Antibody Fv design against an ABM domain-containing protein from Basidiomycota

Target sequence: MVYTIIVHLKAKDLDSAEKIAWKLVDAATVYRKDKEQLGWLVHRDPKDPLKFAIVERFVNEASQKYHLENPYWLTFDPYVIPLLDGPMDLTRWEELPVPEPNQDSFEAGQKAQ

Starting Fv, numbered sequentially along each chain: VH: EVQLQQSGPELVQPGASVKISCKTSGYDFTYLAIHWVKQSHGKSLEWIGGISVRYDVISYKQSFKDKATLTVDKSSSTAYMELNSLTSEDSAVYYCATQNFAYWGQGTLVTVSA VL: DILLTQSPAILSVSPGERVSFSCRASQSIRRRLHWFQQRINGSPRLLIEYAHWLQSGIPSRFSGSGSGTDFTLTINSVESEDIADYYCQQFSSASWTFGSGTKLEIK

All structures and binding effects described here come from computation rather than measurement.

Trial 1. Heavy Y31F+A33K+G50W alters CDR-H1 and CDR-H2, where Y31 rests against target I81, A33 meets target L74 and G50 only grazes L74. The variant's affinity is estimated to be far lower than that of the starting design, which remains the parent sequence. No reliable binding position emerges, so its contacts are unknown. A charged lysine and a bulky tryptophan may crowd L74, though no single replacement can be blamed.

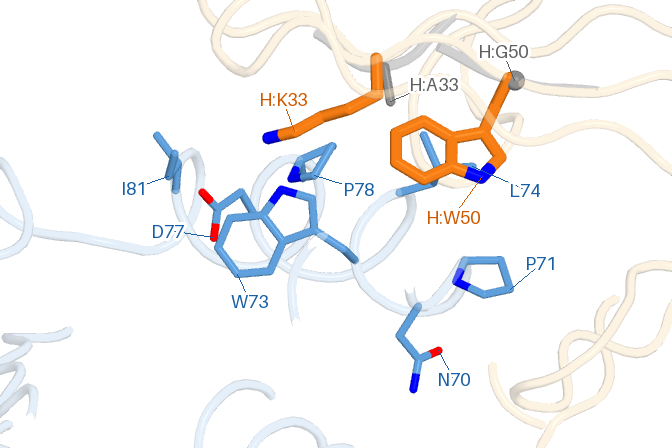
Heavy A33K+G50W is overlaid on the earlier design's pose near target W73, L74 and D77, with old side chains gray, new ones orange and target residues blue. Dashes in these pictures mark polar contacts in a single prediction; only those that persist from model to model count as bonds in the text.

Trial 2. Heavy Y55R replaces a CDR-H2 tyrosine that lies against target W73 and D77 and hydrogen-bonds to D77. It is predicted to make the Fv stickier toward the target and is carried forward. R55 keeps the W73 contact and forms a salt bridge with D77, as neighboring heavy R54 now does too. Positive charge probably suits this exposed acid better than a neutral hydroxyl.

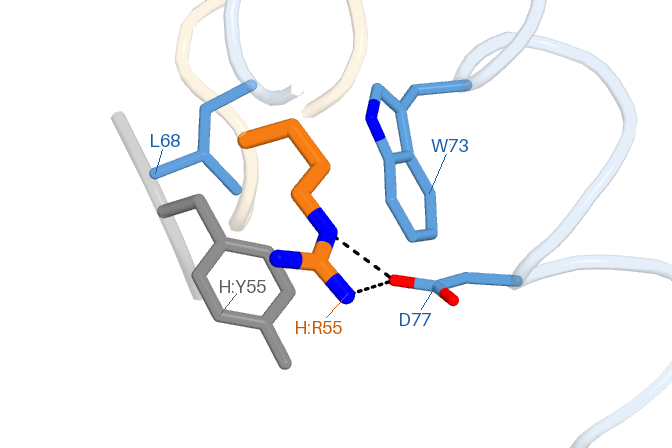
Heavy Y55R is shown with target L68, W73 and D77.

Trial 3. Light R31F replaces a CDR-L1 arginine that leans on target W22. Modelled target engagement is reduced relative to the parent sequence, and the replacement is dropped. F31 still meets W22, and light R30 gains contact with target T29, so the contacts do not explain the decline. A rigid ring may fit here less comfortably than a flexible chain.

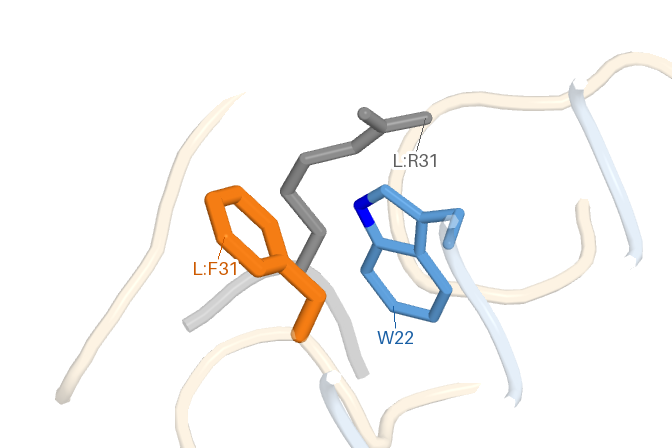
Light R31F is shown with target W22.

Trial 4. Light W96F changes the CDR-L3 tryptophan that sits against target L74 and T75. Predicted affinity improves over the parent sequence, and F96 is kept. The phenylalanine reaches the same target residues, so the gain may come from shedding the bulk of tryptophan.

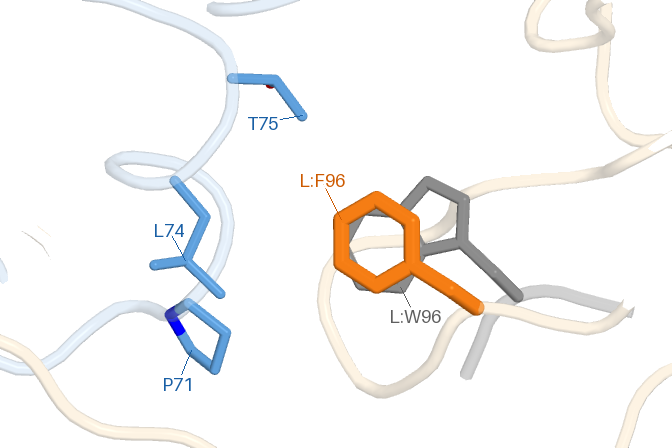
Light W96F is shown with target P71, L74 and T75.

Trial 5. Heavy D28P+Y31D+N100V spans CDR-H1 and CDR-H3. D28 has no lasting target contact, Y31 touches target I81, and N100 contacts target T75 and hydrogen-bonds to its backbone. The variant shows better computed binding and becomes the parent sequence. P28 stays clear of the target and D31 still meets I81, while V100 gives up the hydrogen bond and nestles against target T75, P78 and Y79. A nonpolar side chain plausibly suits this largely hydrophobic stretch of helix, but valine's share of the gain is not isolated.

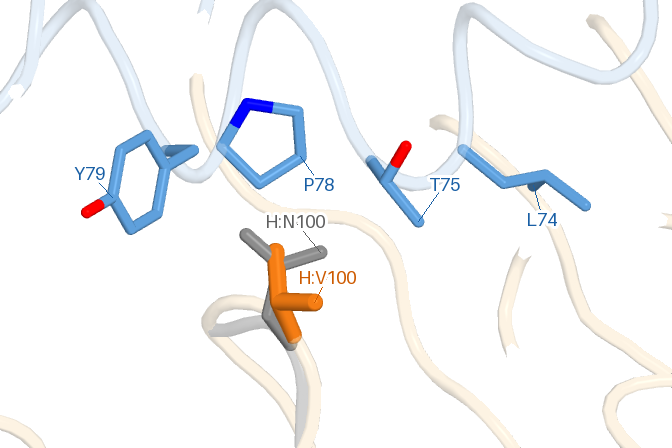
Heavy N100V is shown with target L74, T75, P78 and Y79.

Trial 6. Heavy G50S + light F91L changes a CDR-H2 glycine that skims target L74 and a CDR-L3 phenylalanine that skims target T75. The variant is predicted to be a better binder, and both replacements are carried forward. S50 settles against L74, while L91 makes no persistent target contact. Heavy V57 also gains contact with L74, and heavy H35 loses it. Serine may fill a small gap beside the leucine, although either replacement could be responsible.

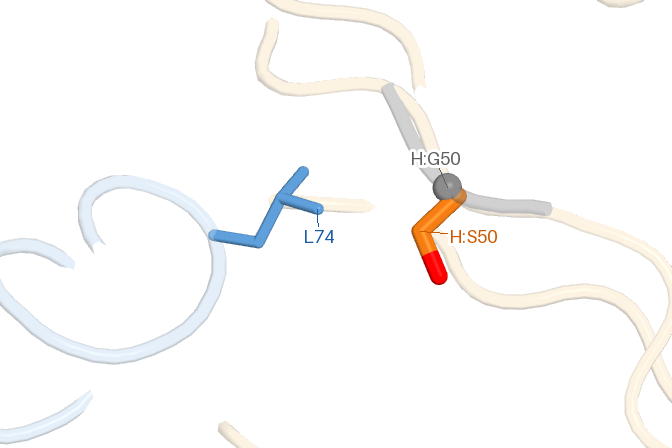
Heavy G50S is shown with target L74.

Trial 7. Heavy Q99L replaces a CDR-H3 glutamine that only brushes target P78 and P82. The variant's affinity is estimated to be close to that of the parent sequence, so Q99 stays. L99 makes firmer contact with P78, but extra nonpolar contact at this spot apparently adds little.

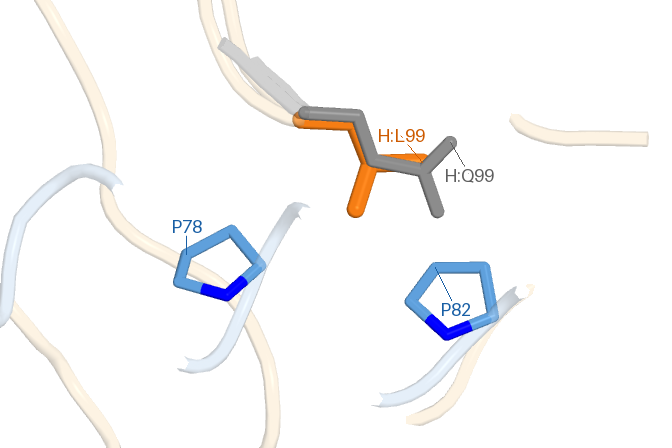
Heavy Q99L is shown with target P78 and P82.

Trial 8. Heavy Q99V + light R30K+E49R involves both chains. Q99 brushes target P78 and P82, and R30 in CDR-L1 lies against target D26 in a salt bridge. Framework E49 forms a salt bridge with target K19 and both touches and hydrogen-bonds to target Y79. The combination is predicted to make the Fv far less sticky and is discarded. V99 remains peripheral and heavy Y27 gains contact with P82, but K30 loses D26 and merely grazes target T29. R49 loses the glutamate's interactions and puts positive charge next to K19. Repulsion and lost salt bridges are the likely causes, though their separate costs are unknown.

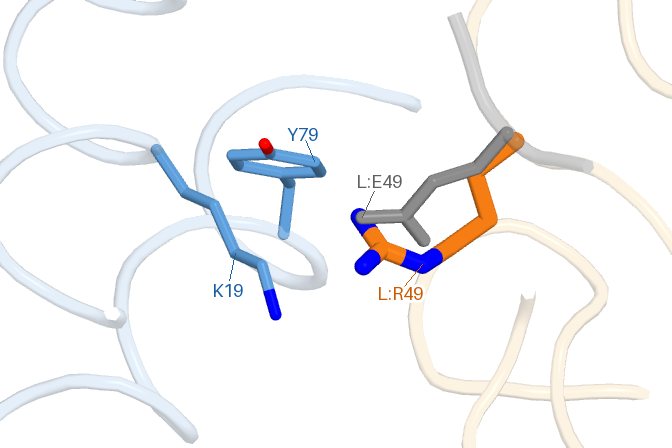
Light E49R is shown with target K19 and Y79.

Trial 9. Light F96S removes the ring that rests on target L74 and T75. Modelled target engagement is comparable to the parent sequence, which keeps F96. Serine holds no stable contact with the target, so the ring's contacts seem dispensable. This supports the idea that W96F helps by removing bulk.

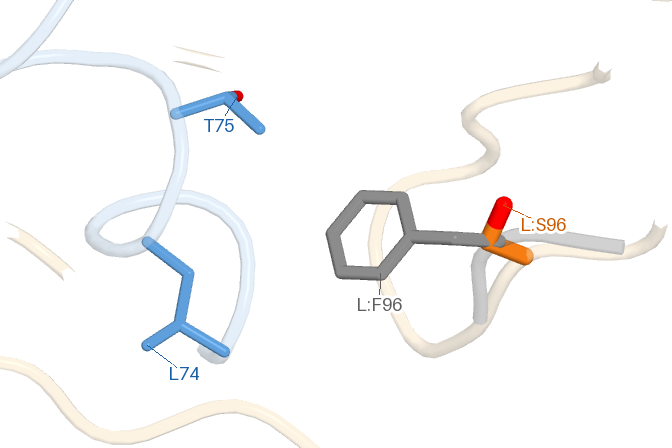
Light F96S is shown with target L74 and T75.

Trial 10. Light F96M puts a flexible, nonpolar side chain in place of the same ring beside target L74 and T75. Predicted affinity shows no real departure from the parent sequence, and F96 again stays. M96 reaches L74 but not T75. The position appears to accept quite different side chains smaller than tryptophan.

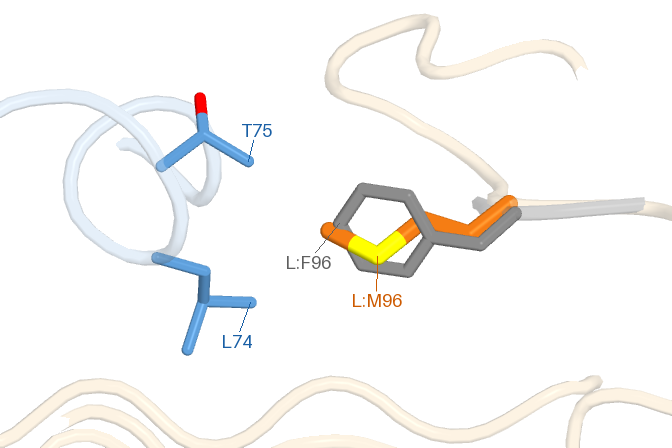
Light F96M is shown with target L74 and T75.

Trial 11. Heavy D31W replaces the CDR-H1 aspartate that touches target I81. The variant shows essentially unchanged computed binding and is not adopted. W31 also meets I81, and heavy Y27 picks up target P82. Since a small acid and a large aromatic fare alike, this contact probably depends little on side-chain chemistry.

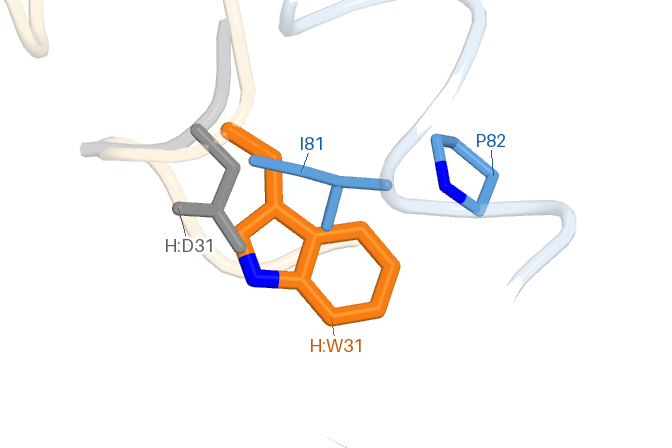
Heavy D31W is shown with target I81 and P82.

Trial 12. Heavy D31Y+R54S restores the original tyrosine beside target I81 and replaces a CDR-H2 arginine that lies against target D77 and I81, forming a salt bridge with D77. The change is predicted to be about neutral, and the parent sequence stands. Y31 keeps the I81 contact, while S54 loses hold of the target. The R54 bridge may be expendable because heavy R55 can still pair with D77, although Y31 could be masking a loss.

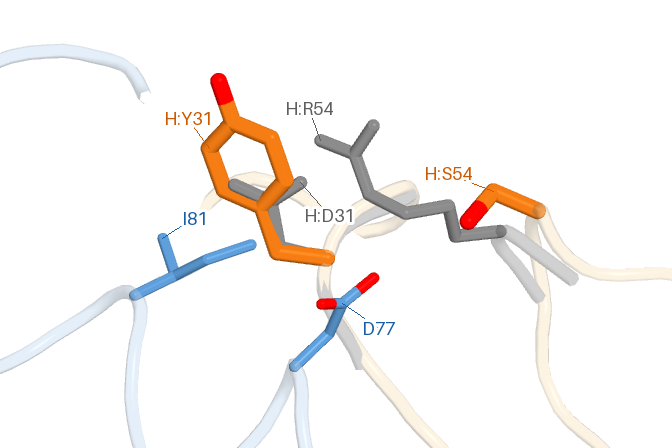
Heavy D31Y+R54S is shown with target D77 and I81.

Trial 13. Heavy R54A + light R30Y replaces arginines on both chains: R54 contacts target I81 and pairs with target D77, and R30 pairs with target D26. The variant's affinity is estimated to be lower than that of the parent sequence, and neither replacement is kept. A54 no longer engages the target, and Y30 trades the D26 salt bridge for contact with target W22. Because the variant containing R54S holds level, losing R30 is the likelier cause, but this pairing cannot establish that.

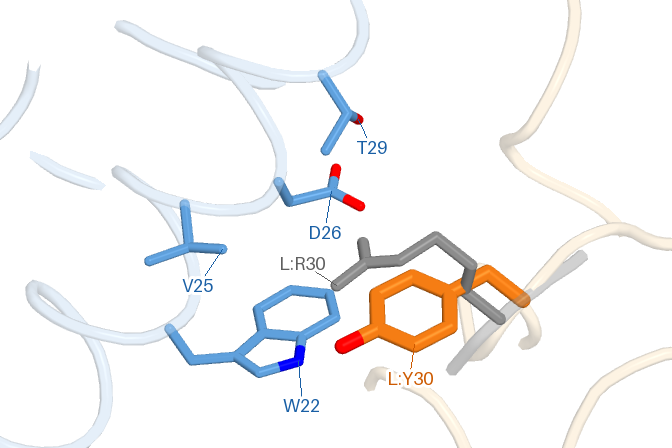
Light R30Y is shown with target W22, V25, D26 and T29.

Trial 14. Light R31M returns to the CDR-L1 arginine lying against target W22. It is predicted to make the Fv no more or less sticky, so R31 is retained. M31 preserves the W22 contact without a charge. Set beside R31F, this suggests that a long, flexible shape matters more here than positive charge.

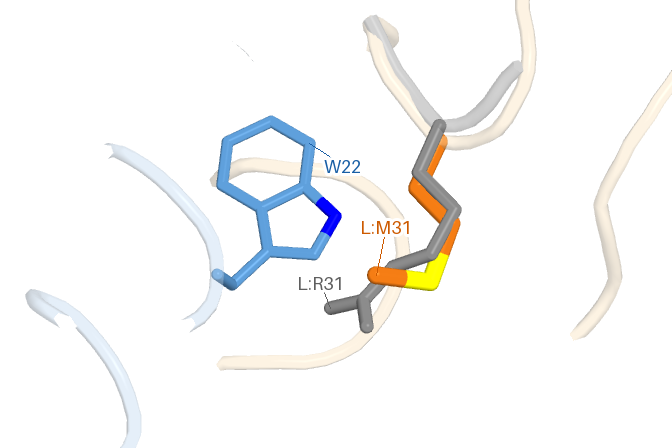
Light R31M is shown with target W22.

Trial 15. Light A94W enlarges a CDR-L3 alanine that touches target P71. Modelled target engagement is comparable to the parent sequence, and A94 stays. W94 also rests on P71 and finds no new partner, so its added surface apparently contributes little.

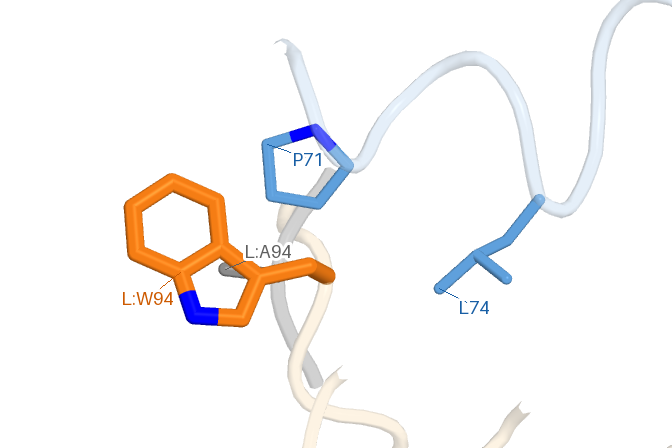
Light A94W is shown with target P71 and L74.

The best design overall is the parent sequence established in trial 6, carrying heavy D28P+Y31D+G50S+Y55R+N100V and light F91L+W96F. It is predicted to bind far better than the starting design, and its interface is modelled with confidence.

Final sequence: VH: EVQLQQSGPELVQPGASVKISCKTSGYPFTDLAIHWVKQSHGKSLEWIGSISVRRDVISYKQSFKDKATLTVDKSSSTAYMELNSLTSEDSAVYYCATQVFAYWGQGTLVTVSA VL: DILLTQSPAILSVSPGERVSFSCRASQSIRRRLHWFQQRINGSPRLLIEYAHWLQSGIPSRFSGSGSGTDFTLTINSVESEDIADYYCQQLSSASFTFGSGTKLEIK

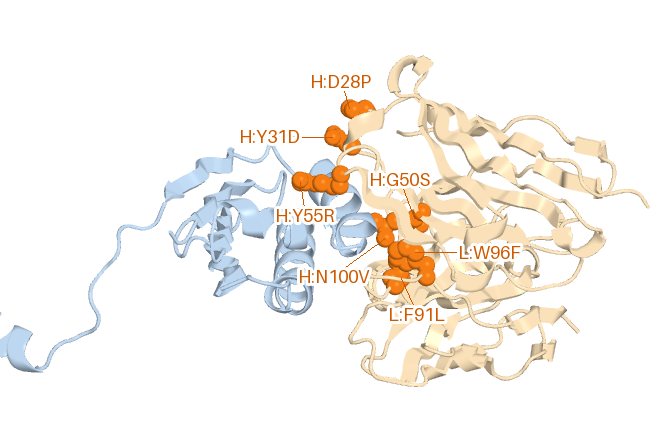
The whole final complex is shown with the target pale blue, the binder pale orange and side chains that differ from the start as orange spheres.

The predictions favor a binder that matches the charges on this mostly helical surface. Target D77 is best served by arginine at heavy 55, with heavy R54 apparently optional. Target D26 pairs with light R30 and R32, and target K19 with light E49, which also hydrogen-bonds to target Y79. Variants that lose R30, including the one that reverses the charge at light 49, have poorer predicted binding, though always with other replacements present.

Around target L74, T75, P78 and Y79, the predictions favor compact side chains: alanine at heavy 33, serine at heavy 50, valine at heavy 100 and something smaller than tryptophan at light 96. The evidence for those heavy positions comes from combined replacements. Target W22 is covered by light Y50 and W53, which are never varied, and by light 31, where flexible arginine or methionine fares better than phenylalanine.

The changes to avoid are large or charged residues crowded together at heavy 33 and 50, positive charge facing target K19, and loss of the arginine pairing with target D26. The larger or more hydrophobic side chains tried at heavy 31, heavy 99 and light 94 bring no predicted gain.